Engineer: A tyrosine on a helix of our target, a transposase from Euryarchaeota, sits where two helices of a 93-residue minibinder meet it.

The target is: MKTLPMKRDQSGQKVTVACADKEVSVYSHCAYCKHCEGVQIRKRVISTPQKEKISGISKGTSEDDDLLNSQMMFNTLIRDGDSIVCSDDENQGYTSMYSY

The starting binder is: SNAHNPENRAILKLLLKLLKILIKRLLRAMGRGSPAELARVDRFIDRLIRRVDRNPDEARRVANELERFMRERGALSFPNGRPFMNQVRDVVN

Folding the sequences together gives this model.
Amino acid sequence: MKTLPMKRDQSGQKVTVACADKEVSVYSHCAYCKHCEGVQIRKRVISTPQKEKISGISKGTSEDDDLLNSQMMFNTLIRDGDSIVCSDDENQGYTSMYSY
Amino acid sequence: SNAHNPENRAILKLLLKLLKILIKRLLRAMGRGSPAELARVDRFIDRLIRRVDRNPDEARRVANELERFMRERGALSFPNGRPFMNQVRDVVN
């Protein structure tokens, strides 16, 4: 388990992390990656909300609106976040939550 | 295009599924969520997903059609409409 510091441009709209020796967008990559375990805000870690909702939809226990809401919650966490908590200890790179 | 990358194609398809949910939510909130309109959104988005699957070179064209579809329905003016559309652009470029 590792922590990836967020790098922001001057506008704050582009947020990137170093993933497998590449700079990748948190909003379009980490948000959908199975290795994204949470967002660190100061000393707290908030677990990736959409990961649980995607699993629930596959099992038929969550609504599609719940997935959208959890994704919007993740986007809000990124605005205040310091780092991504990532389980990609072997630097395999992005792996889609839907690939499994 | 970036959609030839299977990783980016999977992200694009997930974004399209999320936008389908968002657009239908917005239509209902505007009083325009008749069964016929919601079915039209489903068919439109599902068609875009199939086009990306069949030919990744279509991805930029799909993004253009999606943005026009959302603009015509007022979906880009809502707090999460433009940000999700920007994520689509980020993935197809």
């Amino acid at each position: 388990m590792k922590t990836l510091p967020m790098k922001r441009d001057q506008s704050g709209q582009k947020v990137t992390v170093a993933c497998a020796d590449k700079e990748v967008s948190v909003y379009s990559h980490c948000a959908y990656c199975k290795h994204c375990e949470g967002v660190q805000i100061r000393k707290r870690v908030i677990s990736t909300p959409q990961k649980e909702k995607i699993s629930g939809i596959s099992k038929g226990t969550s609504e599609d609106d719940d997935l959208l809401n959890s994704q919007m919650m993740f986007n809000t966490l990124i605005r205040d976040g310091d780092s991504i908590v990532c389980s990609d200890d072997e630097n395999q790179g992005y792996t889609s939550m839907y690939s499994y | 295009s970036n959609a030839h990358n299977p990783e980016n194609r999977a992200i694009l398809k997930l974004l399209l599924k999320l936008l389908k949910i968002l657009i239908k939510r917005l239509l209902r909130a505007m009083g325009r969520g008749s069964p016929a309109e919601l079915a039209r959104v489903d068919r439109f988005i599902d068609r875009l997903i199939r086009r990306v699957d069949r030919n990744p070179d279509e991805a930029r064209r799909v993004a253009n059609e999606l943005e026009r579809f959302m603009r015509e329905r007022g979906a880009l003016s809502f707090p999460n409409g433009r940000p999700f559309m920007n994520q689509v652009r980020d993935v197809v470029n």

How should I read the outcomes?

Analyst: Every structure and outcome here reflects how a computational model sees the interface, and none is a measurement. That tyrosine is Tyr32, and the binder faces it with helices 1 and 4. Each variant is compared with the parent, the best design so far.

Engineer: Take E7I. The binder's Glu7 lies in a loop against target Tyr94.

Analyst: Predicted binding is reduced, and the binder has no reliable placement. This loop position may prefer a polar side chain in this parent.

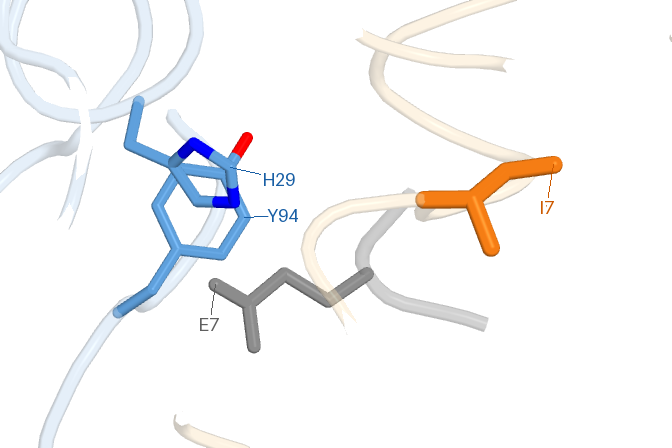
E7I on the parent's pose, with the old side chain gray, the new one orange, and target His29 and Tyr94 blue. Here and below, any dashes link polar atoms that lie close in one sampled model; only those that persist from model to model count as bonds in the text.

Engineer: What about L14F? Leu14, on binder helix 1, rests on target Tyr32 and Tyr98.

Analyst: It scores below the parent, with no dependable pose. A rigid ring may fit poorly between those tyrosines.

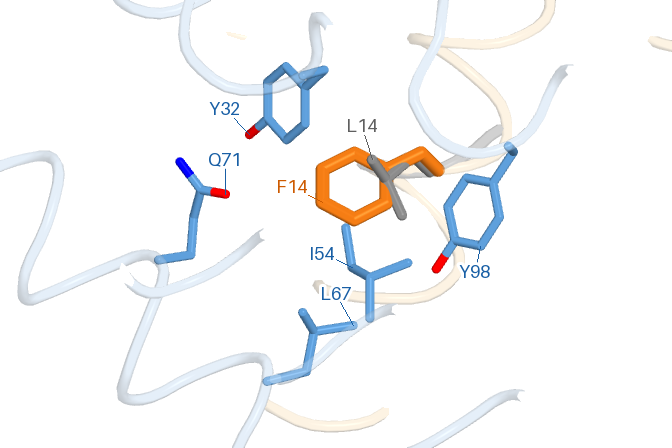
L14F on the parent's pose, with target Tyr32, Ile54, Leu67, Gln71 and Tyr98.

Engineer: And L14I with Q87F? Besides that leucine, this changes Gln87 on binder helix 4, which touches target Tyr27 and hydrogen-bonds to Tyr32.

Analyst: The pair is expected to hurt, and its contacts are uncertain. Phenylalanine cannot make that hydrogen bond, and isoleucine branches closer to the backbone than leucine, so either could be responsible.

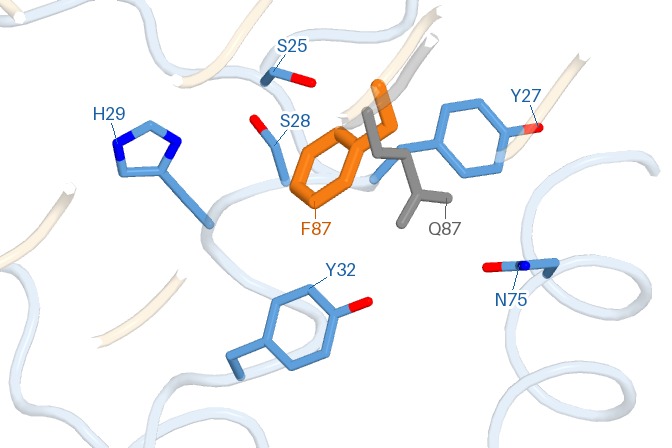
Q87F on the parent's pose, with target residues including Tyr27, Ser28 and Tyr32.

Engineer: How does E7L do, replacing the glutamate beside target Tyr94 with leucine?

Analyst: It is a poorer predicted binder, without a clear pose. Both hydrophobic replacements fare alike, so the glutamate's polarity may matter in the starting design.

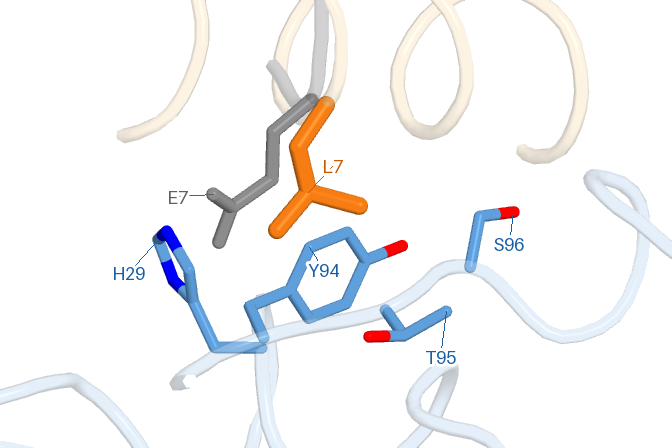
E7L on the parent's pose, with target His29, Tyr94, Thr95 and Ser96.

Engineer: Consider R25S with F84A. Binder Arg25 forms a salt bridge with target Asp65 and a hydrogen bond to Asn69, while binder Phe84 covers target Leu68 and Met72.

Analyst: Predicted binding drops, and no placement is trustworthy. The short replacements probably give up both polar links and hydrophobic cover, but their effects cannot be separated.

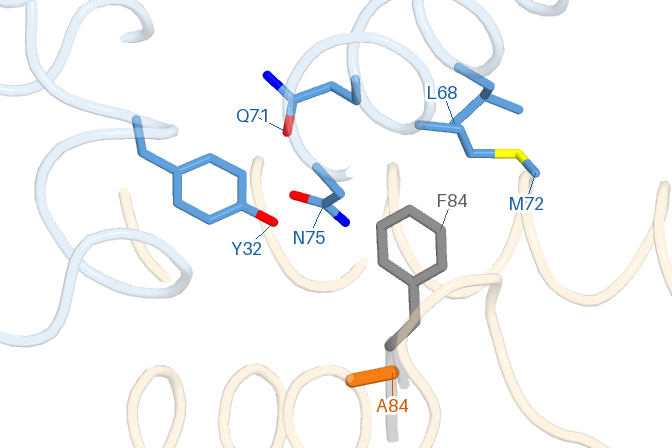
F84A with target Tyr32, Leu68, Gln71, Met72 and Asn75.

Engineer: What does I11L do? Ile11, on binder helix 1, contacts target Ser28, His29, Tyr32 and Tyr94.

Analyst: Predicted binding is improved, and this becomes the parent. Leu11 lies against Tyr32 alone. Binder Gln87 gains a hydrogen bond to the backbone of target Tyr27, while binder Asn8 loses one to His29. Moving the side chain's branch outward may let the helices settle better.

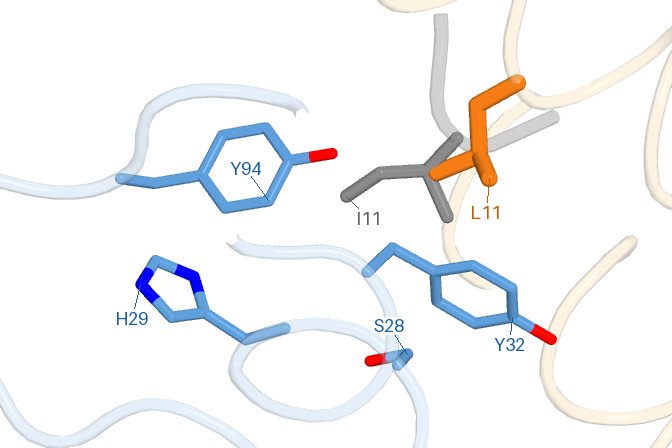
I11L with target Ser28, His29, Tyr32 and Tyr94.

Engineer: Now L11I with I21R. Binder Leu11 touches Tyr32, and Ile21, further along helix 1, meets target Asp64, Asp65 and Leu68.

Analyst: This scores far below the parent, with an unresolved pose. It undoes the helpful leucine, and arginine may cover Leu68 poorly despite the acids nearby. Its share of the loss is unknown.

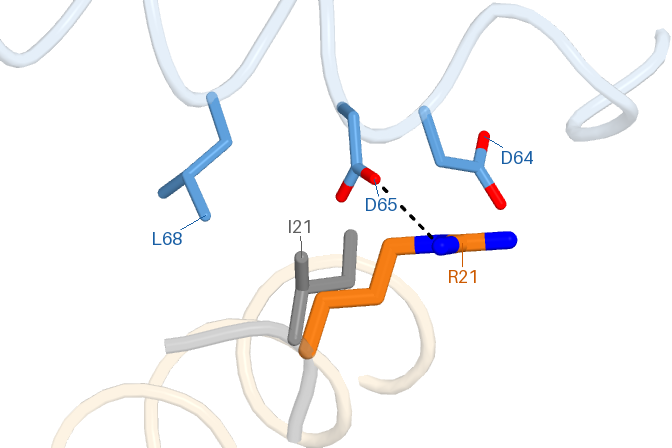
I21R with target Asp64, Asp65 and Leu68.

Engineer: And K17R? Lys17, on binder helix 1, has no consistent target partner.

Analyst: Predicted binding is essentially unchanged, so the parent stays. Arg17 forms a salt bridge with target Asp64, and binder Leu14 reaches target Leu67. An exposed charge pair may gain little over contact with water.

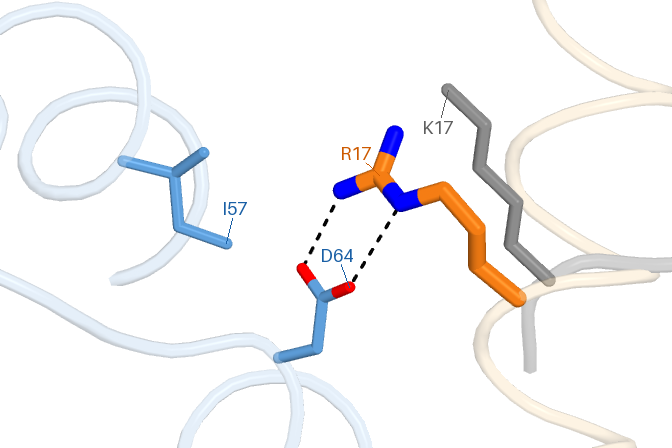
K17R with target Ile57 and Asp64.

Engineer: What about L14K, at the leucine lying on target Tyr32 and Tyr98?

Analyst: It is expected to hurt, and the pose is uncertain. Burying a charge between the rings is probably costly. Together with L14F, this suggests that both shape and hydrophobicity count here.

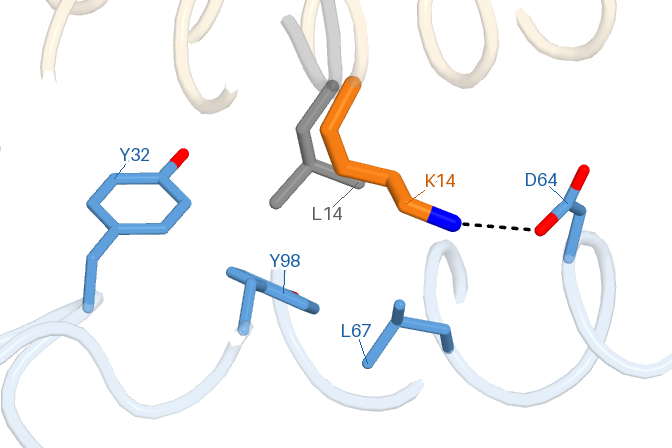
L14K with target Tyr32, Asp64, Leu67 and Tyr98.

Engineer: F84Y adds a hydroxyl to the binder's ring over target Leu68 and Met72. What follows?

Analyst: A poorer predicted binder, with no settled placement. The hydroxyl may lack room or a hydrogen-bond partner on that nonpolar patch.

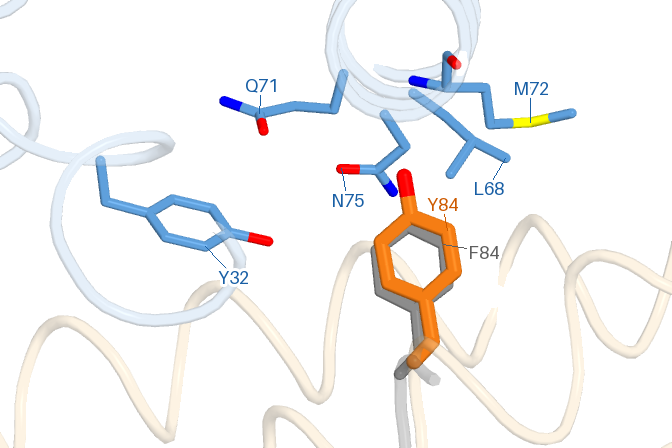
F84Y with target Tyr32, Leu68, Gln71, Met72 and Asn75.

Engineer: How about L11W, changing the leucine against target Tyr32?

Analyst: Predicted binding is sharply reduced, and the contacts cannot be assigned. Tryptophan is probably too bulky for a spot that distinguishes even leucine from isoleucine.

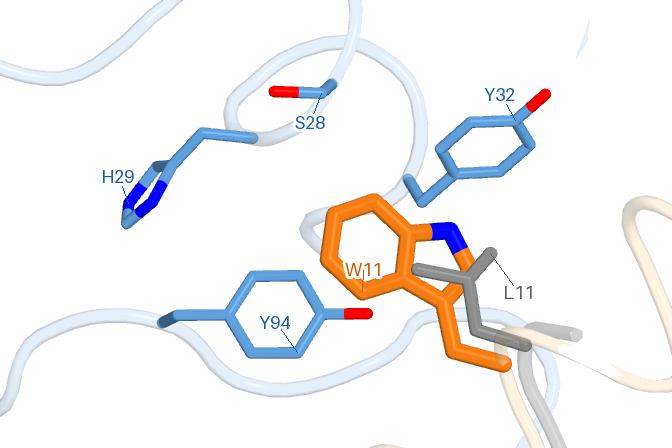
L11W with target Ser28, His29, Tyr32 and Tyr94.

Engineer: Take P83I. Pro83, on binder helix 4, makes no lasting contact with the target.

Analyst: This scores far above the parent and replaces it. Ile83 nestles against target Tyr27 and Asn75. The gain plausibly comes from newly buried surface, and removing proline may also steady the helix.

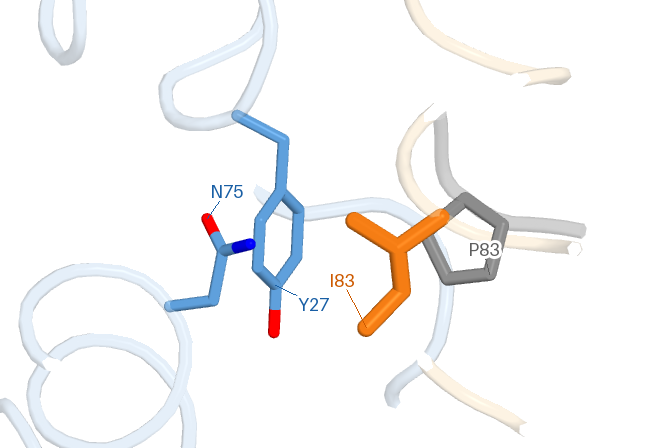
P83I with target Tyr27 and Asn75.

Engineer: What about L22V with R25Q? On binder helix 1, Leu22 touches target Leu68, and Arg25 pairs with Asp65 and Asn69.

Analyst: The variant is a much poorer predicted binder, with no reliable pose. Valine may fall short of Leu68, and glutamine cannot form the salt bridge, but neither mutation is isolated.

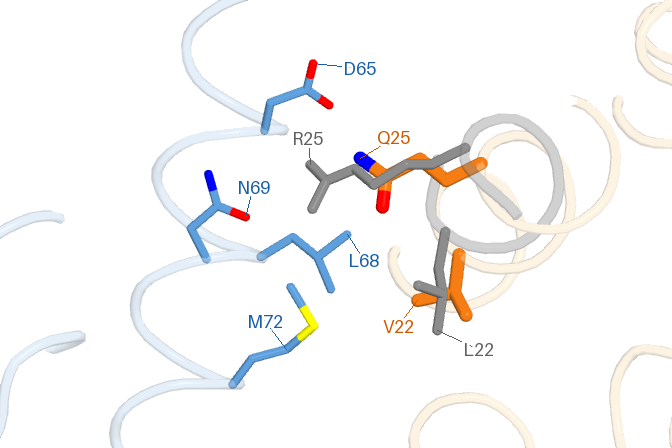
R25Q and L22V with target Asp65, Leu68, Asn69 and Met72.

Engineer: And E7I together with K17R? Binder Glu7 rests on target Tyr94, and Lys17 now grazes target Asp64 and Tyr100.

Analyst: Together they are expected to help, and both are carried forward. Arg17 lies against Asp64 and forms a salt bridge with it, while Ile7 only brushes Tyr100. Binder Asn8 gains hydrogen bonds to target Ser96 and the Tyr98 backbone, and it contacts Tyr100 as binder Ala10 lets go. Neither mutation helped alone in earlier parents, so the benefit may depend on their pairing or on the changed background, perhaps through this rearranged loop.

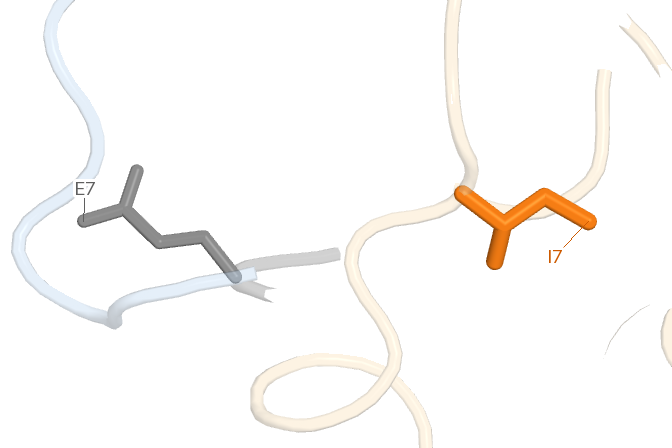
E7I with the old binder laid onto the new pose and no target residue near enough to draw.

Engineer: What does R25L do? Binder Arg25 has its salt bridge to target Asp65, its hydrogen bond to Asn69 and a contact with Leu68.

Analyst: It scores level with the parent, which keeps arginine. Leu25 only skims Leu68, so those polar links look dispensable here. That hints that F84A and L22V mattered in the earlier pairs, though serine and glutamine need not behave like leucine.

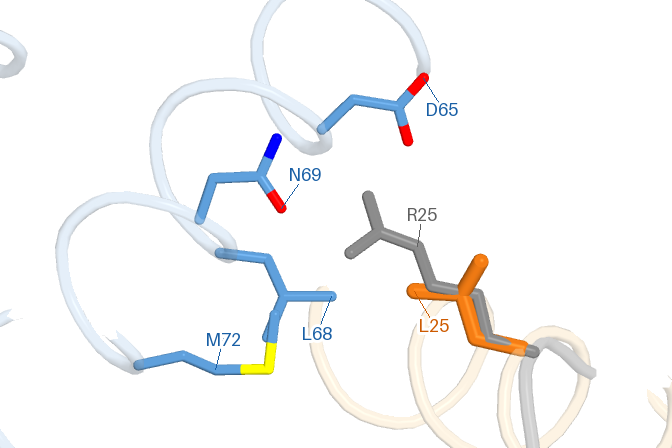
R25L with target Asp65, Leu68, Asn69 and Met72.

Engineer: And L15F? Leu15, on binder helix 1, sits against target Tyr32.

Analyst: Predicted binding is greatly reduced. Phe15 still touches Tyr32, but binder Asn8 loses its links to target Ser96, Tyr98 and Tyr100. The local contact doesn't explain the drop, though the larger ring may shift the binder enough to disengage that loop.

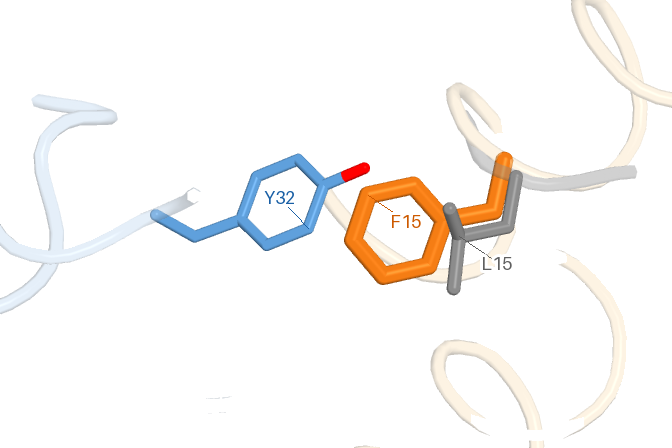
L15F with target Tyr32.

Engineer: Which design is best overall?

Analyst: The one carrying E7I, I11L, K17R and P83I. It is a far better predicted binder than the start, with a confidently modelled interface.

Its sequence is: SNAHNPINRALLKLLLRLLKILIKRLLRAMGRGSPAELARVDRFIDRLIRRVDRNPDEARRVANELERFMRERGALSFPNGRIFMNQVRDVVN

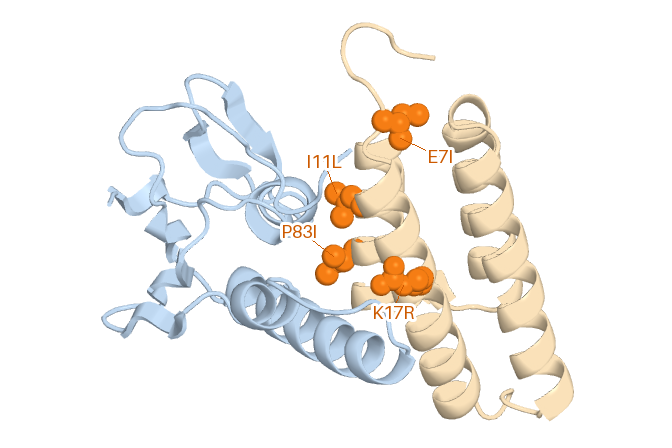
The final complex, with the target pale blue, the binder pale orange, and side chains that differ from the start as orange spheres.

Engineer: So what does this target want from a binder?

Analyst: The predictions favor an aliphatic face on helix 1. Leucines at binder positions 11, 14 and 15 suit the surface formed by target Tyr32, Tyr98 and Leu67, while binder Leu18, Ile21 and Leu22 gather around target Leu68. On helix 4, they favor isoleucine at 83 against target Tyr27 and Asn75, and phenylalanine at 84 over Leu68 and Met72.

Polar contacts surround that core in the best model. Binder Gln87 hydrogen-bonds to target Tyr32 and the Tyr27 backbone, binder Asn8 holds the target loop around Ser96, and binder Arg17 pairs with target Asp64, though none is shown to help on its own. Position 25 accepts arginine or leucine, and isoleucine at 7 is favored only alongside the other retained mutations. The predictions argue against aromatic rings at 11, 14 and 15, isoleucine at 11, lysine at 14 and a hydroxyl on the ring at 84.